Designing a nanobody against a DUF465 domain-containing protein

The target, a DUF465 domain-containing protein from Rhodanobacteraceae: MFEEHEKDVESLMQSNSEFRALYYKHRELDSKVHDAEIGVLPIDDVTLHNLKKEKLWAKEKLLQMWAAQGSPPPAA

The starting nanobody: QVQLVESGGGLVQPGGSLRLSCAASGSDFKYSIYGWYRQAPGKQRELVAHILNAANIKYADSVKGRFTISRDNAKNTVYLQMNSLKPEDTAVYYCNEVDLAAILFGGPGSGGYGSWGQGTQVTVSS

This is the structural model for those sequences.
């Protein structure tokens, strides 16, 4: 039912290197936060808090970049 | 929790028009894809149209040129303007919402994603 949306993500991944790089950064951050929360990655609470903030920022940026697809270019 | 309420269905003659509305609440309207789907008796539910924003709209081939999807962010409402209606358009029409974050970051093994309205009947008959 929603396969077309997954294809849209794949297309954006291929065509936008900034989006692609940030997507993988978000996945790295997500993995680190998960590992810290289950006790596999021993980090202090301040470091974990900062990773969560960075993950949230990356998520928001990716959403903004996807929603901006097809926006007109800036005026010359 | 997202809630979707459809309205605007009814009985029309072939060649007629209807405008469906879907009022949405409980979502981040900016980062949601809204869609209209339809299901005729004995058939699978199929996509009619979906919209993220004015630059990101898709239509099924069978409705292209006759139907127009739009959204009003101030009212959190999505519309489907249906013109030149045919008997083949007879179906229950459902509004659907999918969070972009669920598409990008959704976990494996979830039972599905998105929210659905209860549907509104559209009947095109002489």
């Amino acid at each position: 039912m929603f396969e077309e949306h997954e294809k849209d993500v794949e297309s954006l991944m291929q065509s936008n290197s900034e989006f692609r790089a940030l997507y993988y950064k978000h996945r790295e951050l997500d993995s680190k936060v998960h590992d810290a929360e289950i006790g596999v990655l021993p980090i202090d609470d301040v470091t974990l808090h900062n990773l969560k903030k960075e993950k949230l920022w990356a998520k928001e940026k990716l959403l903004q970049m996807w929603a901006a697809q097809g926006s007109p270019p800036p005026a010359a | 929790q997202v809630q979707l309420v459809e309205s605007g269905g009814g009985l029309v003659q072939p060649g007629g028009s209807l405008r469906l509305s879907c009022a949405a609440s409980g979502s981040d309207f900016k980062y949601s894809i809204y869609g209209w789907y339809r299901q005729a008796p004995g058939k699978q539910r199929e996509l009619v149209a979906h919209i993220l924003n004015a630059a990101n709209i898709k239509y099924a081939d069978s409705v292209k040129g006759r139907f127009t999807i739009s959204r009003d962010n101030a009212k959190n409402t999505v519309y489907l303007q249906m013109n030149s209606l045919k008997p083949e358009d007879t179906a229950v029409y459902y509004c659907n919402e999918v969070d972009l974050a669920a598409i990008l970051f959704g976990g494996p093994g979830s039972g599905g994603y998105g929210s659905w309205g209860q549907g509104t009947q559209v009947t095109v008959s002489s």

The site is mostly helical and joins the target's N-terminal residues (M1, F2, H5, D8, V9) with H26 and the stretch from K59 to G70. The nanobody's CDR3 lies against target F2, W66 and L62, while CDR1 and CDR2 reach target H5 and A67. Both chains are numbered sequentially, without an antibody scheme.

All structures are computed, and each change in binding reflects a prediction model's assessment of the interface, not a measurement. Each trial mutates the incumbent, the best nanobody so far.

Trial 1. K30S, V98R and F105L make predicted affinity much lower, and the complex cannot be modelled with confidence. In the incumbent, V98 rests on target F2, and F105 on target H26, K59 and L62. Adding a charge at the first contact or removing a ring from the second could be costly.

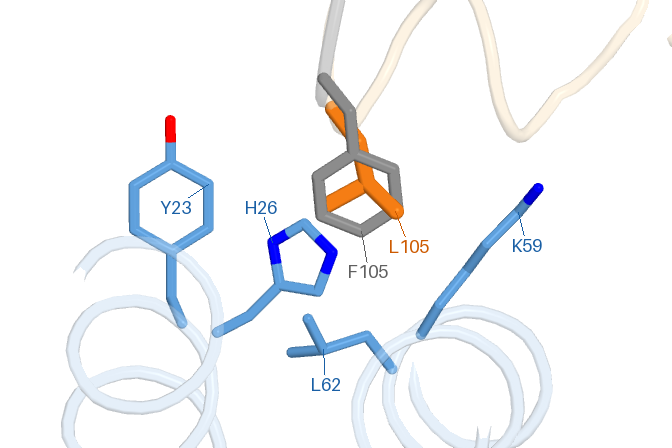
F105L beside target Y23, H26, K59 and L62, with the old side chain gray, the new one orange and target residues blue. Throughout, dashed lines are the polar contacts of just the one model drawn; the text follows the consensus of the predictions, so the two can differ.

Trial 2. With Y31F, N96D and F105E, computed binding goes down sharply. No reliable pose remains, so any explanation rests on the old contacts. Y31F removes the hydroxyl suited to hydrogen bonding with target E60, while the other mutations put acids where the nanobody met hydrophobic target F2 and L62.

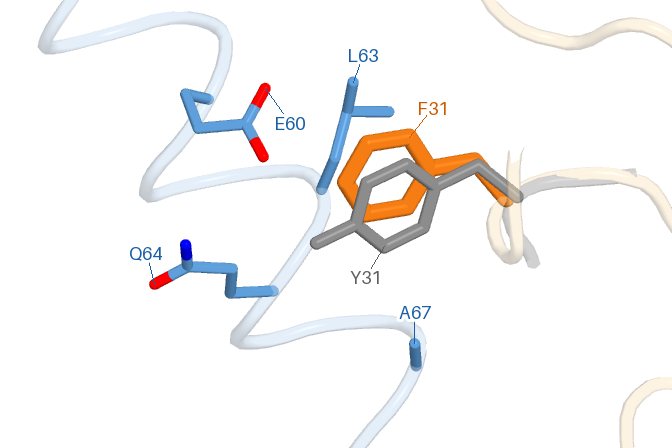
Y31F, superimposed, with target E60, L63, Q64 and A67.

Trial 3. F105D and Y113L give lower predicted affinity and an uncertain pose. Both remove aromatic rings, one from target H26, K59 and L62 and the other from target F2. A short, charged aspartate is probably a poor substitute for a broad nonpolar face, even near a lysine.

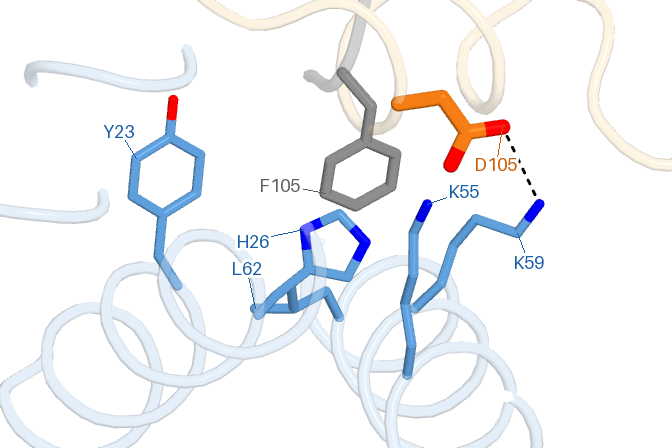
F105D with target Y23, H26, K55, K59 and L62.

Trial 4. N53F and L104M leave computed binding about the same, and neither is kept. F53 trades a hydrogen bond to the backbone of target A67 for packing on W66 and A67. The flexible M104 keeps target V9 and W66 and also reaches F19, Y23, L62 and L63. Losses elsewhere, including the bond from nanobody Y31 to target E60, may offset these gains.

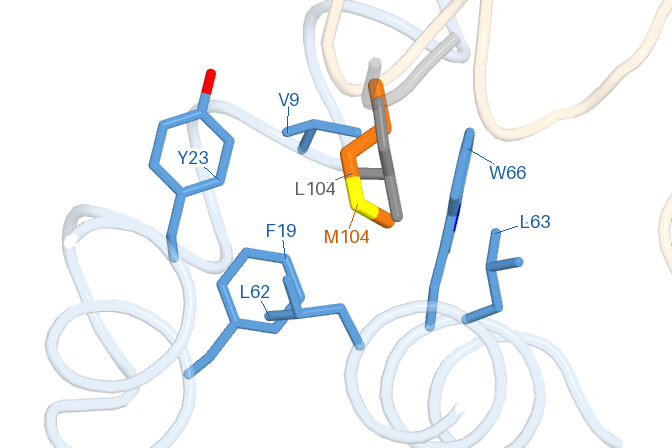
L104M among target V9, F19, Y23, L62, L63 and W66.

Trial 5. Predicted affinity is far lower with N53T, L100M and A101P, and the nanobody has no dependable placement. Threonine may disturb the backbone bond to target A67, and proline may distort CDR3 right beside its contact with target W66. The methionine's own effect cannot be separated.

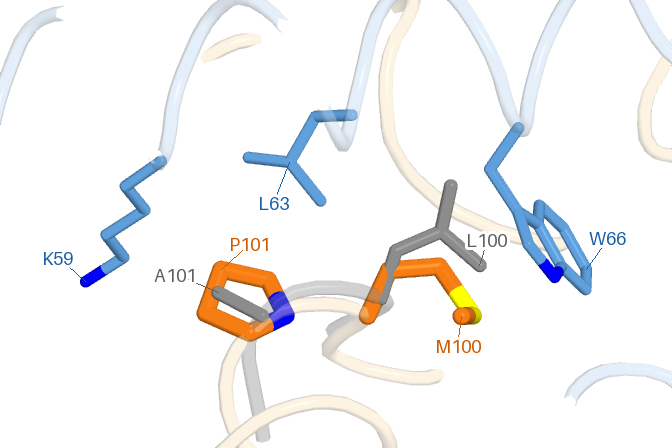
L100M and A101P near target K59, L63 and W66.

Trial 6. I33D, N53Y and Y113R send computed binding down and leave the pose in doubt. Charges replace side chains that lay against target H5 and F2, and burying a charge generally carries a penalty. Tyrosine may also forfeit the backbone bond to target A67.

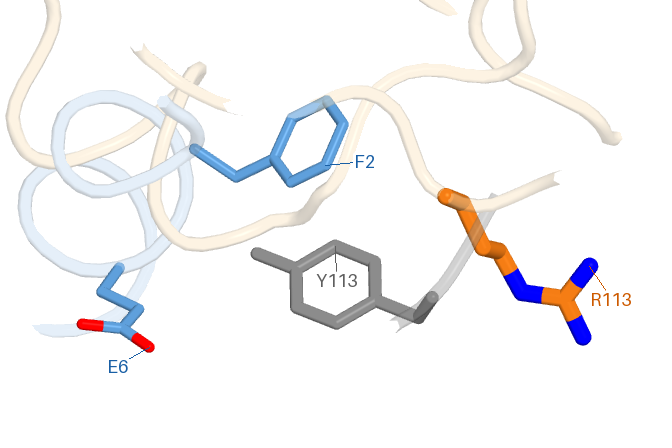
Y113R, superimposed, with target F2 and E6.

Trial 7. After Y31N, K58Q and I103V, predicted affinity is much lower, with no trustworthy pose. Each mutation takes something away: the ring covering target L63, Q64 and A67, the charge paired with target D8, and some of the bulk against target H5 and W66.

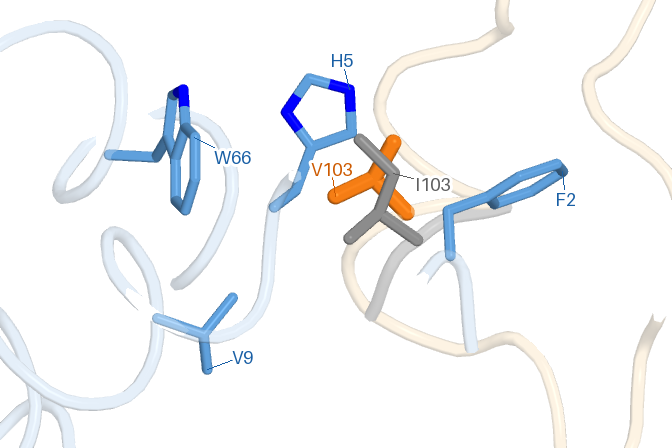
I103V with target F2, H5, V9 and W66.

Trial 8. Computed binding goes down with Y31I, I103L and Y113F, and the arrangement of the chains is unclear. All the replacements are hydrophobic, so shape may matter, whether of the flat ring against target L63 or the branched side chain against target H5 and W66.

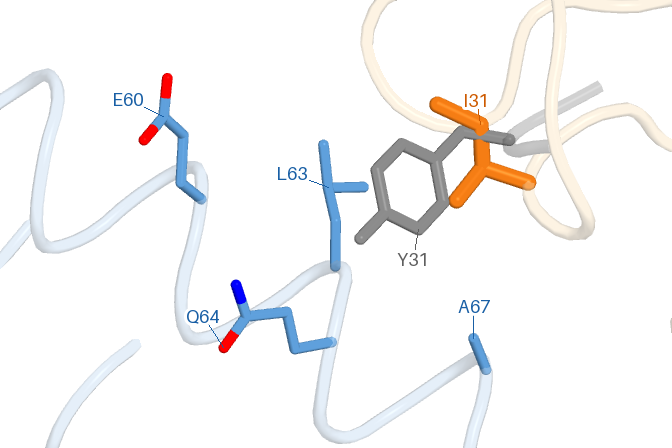
Y31I beside target E60, L63, Q64 and A67.

Trial 9. Y31M, L52F and L100F yield far lower predicted affinity and no convincing complex. Position 31 loses its ring, while rigid rings replace the leucines on target A67 and W66, possibly crowding that helix.

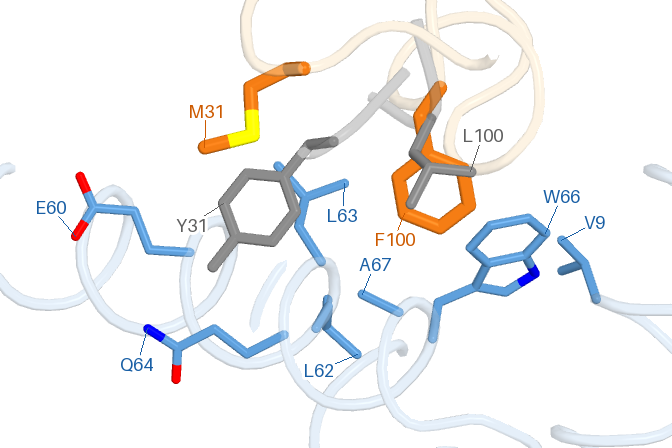
Y31M and L100F with target V9, E60, L63, W66 and A67.

Trial 10. With N53L and I103H, computed binding goes down steeply and the pose is unresolved. Leucine has no side-chain group to bond with the backbone of target A67, and histidine brings polarity to the packing against target H5 and W66. Either mismatch could be responsible.

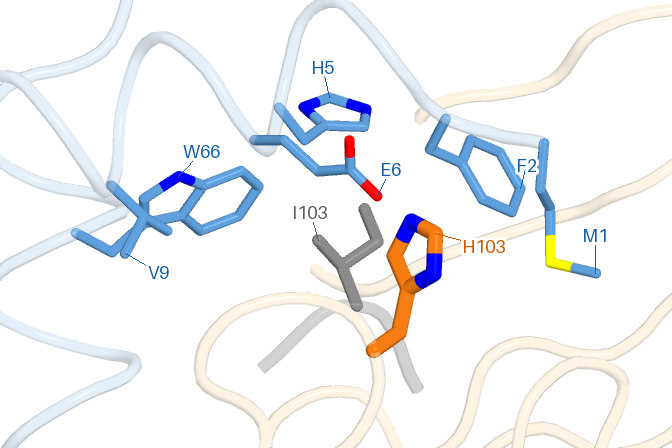
I103H among target F2, H5, E6, V9 and W66.

Trial 11. Predicted affinity is much lower for F105M and Y113F, which cannot be placed reliably. Position 113 keeps the ring that met target F2, whereas position 105 loses the one that met target H26, K59 and L62. Every replacement of F105 so far has accompanied a loss, suggesting that its ring matters, though none was made alone.

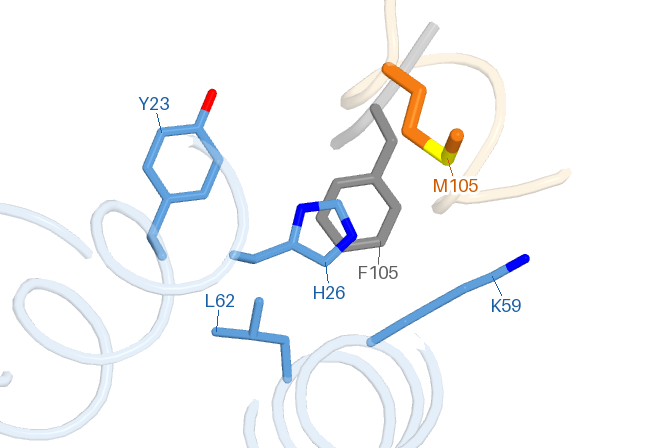
F105M, superimposed, with target Y23, H26, K59 and L62.

Trial 12. L100K and L104I bring computed binding far down, leaving no credible pose. Both leucines lay against target W66, and L104 also touched target V9. A new charge or a branch closer to the backbone may disrupt this nonpolar cluster.

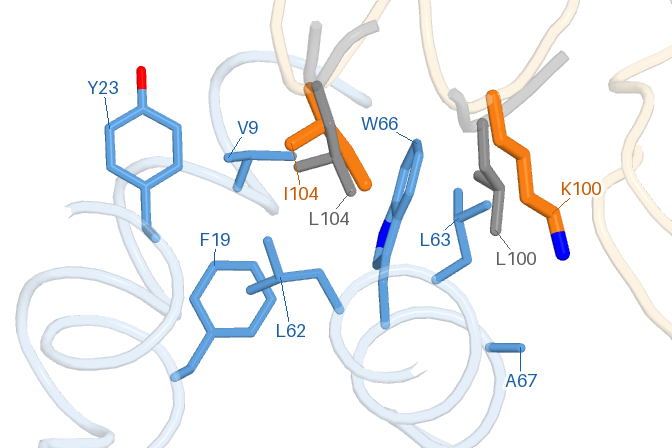
L104I and L100K near target V9, L62, L63, W66 and A67.

Trial 13. K30F and Y113F make predicted affinity higher, and this variant becomes the incumbent. K30 had no stable contact, but F30 lies on target A67, while the ring at 113 moves from target F2 to M1. Nanobody N53 and N56 gain hydrogen bonds to the backbone of target Q69, although nanobody Y31 loses its bond to target E60. Extra nonpolar cover on target A67 is a plausible cause, but neither mutation is tested alone.

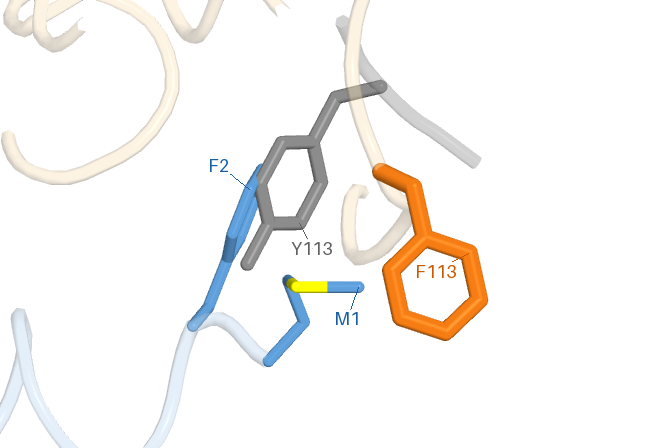
Y113F, superimposed, with target M1 and F2.

Trial 14. With L52K and D99S, computed binding goes down sharply. L52 only grazed target W66 and A67, whereas K52 forms a salt bridge with target D8 and a hydrogen bond to Q69. Nanobody N56 loses its bond to target Q69, and nanobody A101 leaves target L63, but the contacts hardly explain so large a fall. Position 99 has no lasting target contact in either form, though its aspartate might support the shape of CDR3.

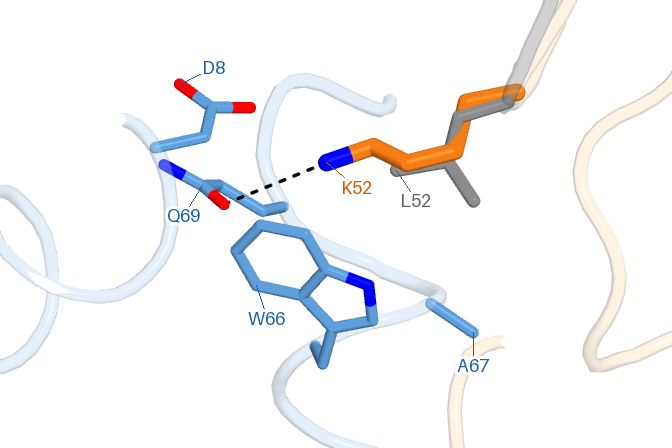
L52K with target D8, W66, A67 and Q69.

Trial 15. I33M and L100M give much lower predicted affinity. The methionines keep their predecessors' partners, target H5 for position 33 and target W66 and A67 for position 100. Nanobody K58 even regains a salt bridge to target D8, so the contacts do not account for the result.

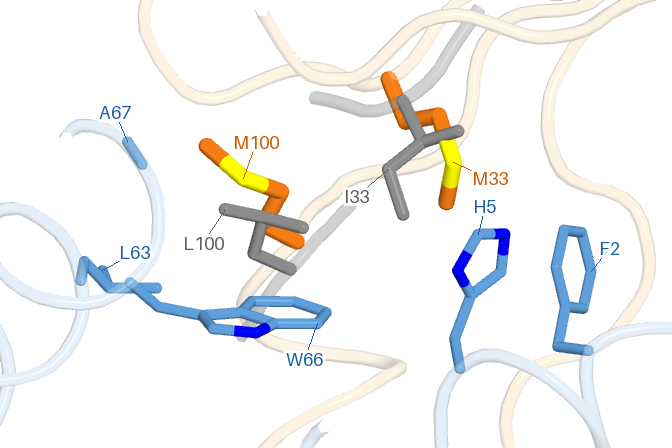
L100M and I33M with target F2, H5, L63, W66 and A67.

Trial 16. With I33M, L52K and L100M, computed binding goes up, and all three pass into the new incumbent. Unlike leucine, K52 pairs with target D8, lies along W66, and hydrogen bonds to the W66 backbone and to both backbone and side chain of Q69. M33 now reaches target W66 as well as H5, and M100 stays on target W66 and A67. Only L52K separates this variant from trial 15, so lysine helps in this setting, probably by joining a nonpolar stem to a charged tip. Its different showing in trial 14 could reflect either D99S or the absence of the methionines.

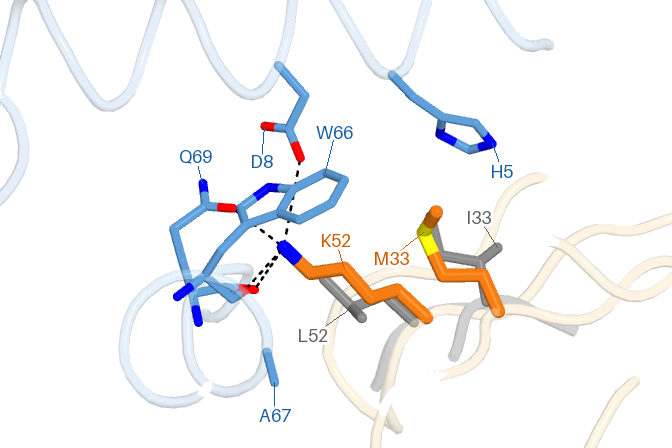
L52K and I33M with target H5, D8, W66, A67 and Q69.

Trial 17. Predicted affinity is far lower with I103V, L104D and G112R, and the pose becomes unreliable. L104 sat among target V9, L62, L63 and W66, a likely poor home for aspartate. Trimming I103 against target F2, H5 and W66, or adding a bulky arginine near F2, may contribute.

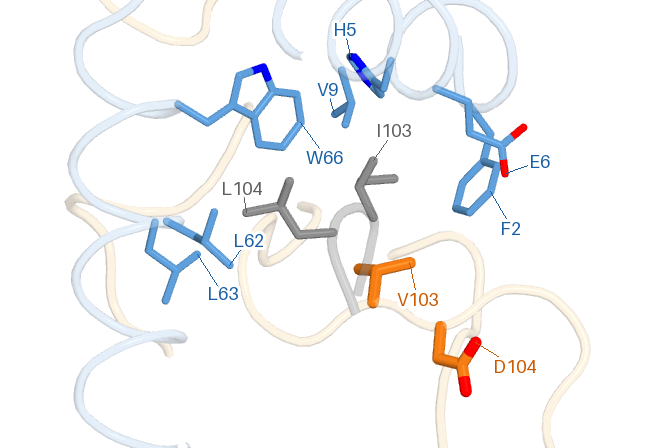
L104D and I103V, superimposed, with target F2, H5, V9, L62, L63 and W66.

Trial 18. M100L and S110D send computed binding far down, with no well-defined complex. Leucine served at position 100 in earlier incumbents, so any need for methionine against target W66 and A67 would depend on its new neighbors. Alternatively, the added acid near target F2 may be unfavorable.

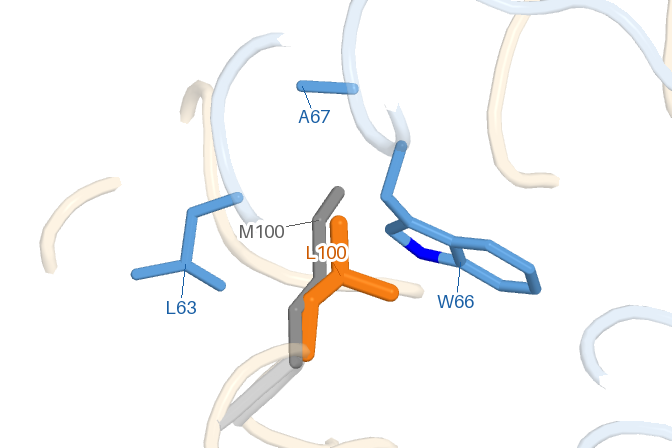
M100L beside target L63, W66 and A67.

Trial 19. F30Y, A55V and G111S leave predicted affinity essentially unchanged, and the incumbent stays. Y30 covers target A67 as phenylalanine did, V55 makes fuller contact with target G70, and S111 gives up a marginal touch on target F2. These peripheral positions appear tolerant, although opposing effects could cancel.

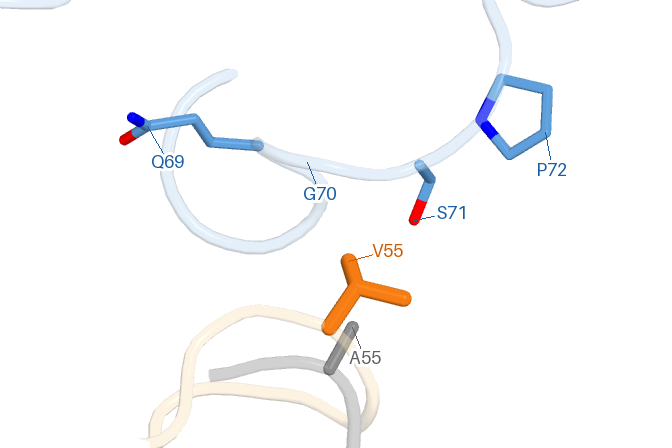
A55V beside target Q69, G70, S71 and P72.

The best design comes from trial 16 and carries K30F, I33M, L52K, L100M and Y113F. Its predicted affinity is much higher than that of the start, and its interface is modelled with moderate confidence.

Its sequence: QVQLVESGGGLVQPGGSLRLSCAASGSDFFYSMYGWYRQAPGKQRELVAHIKNAANIKYADSVKGRFTISRDNAKNTVYLQMNSLKPEDTAVYYCNEVDMAAILFGGPGSGGFGSWGQGTQVTVSS

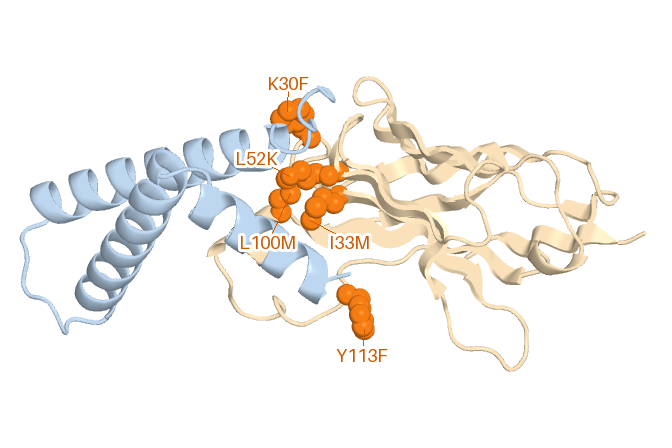
The whole final complex, with the target pale blue, the nanobody pale orange and side chains that differ from the start as orange spheres.

The predictions favor a binder that surrounds target W66 with hydrophobic side chains, here M33, M100, I103 and L104. Aromatic rings extend the cover, with nanobody F105 on target H26, K59, L62 and L63, nanobody Y31 on target L63, Q64 and A67, and phenylalanine, or perhaps tyrosine, at position 30 on target A67. CDR2 supplies the polar contacts: K52 to target D8 and Q69, N53 to the backbone of target A67 and Q69, and K58 to target E4.

The predictions disfavor variants that put charges into the nonpolar CDR3 contacts, remove the rings at 31 or 105, or place proline at 101, although each of these lessons comes from combined mutations. They favor K52, M33 and M100 as a set, so these positions are best judged together.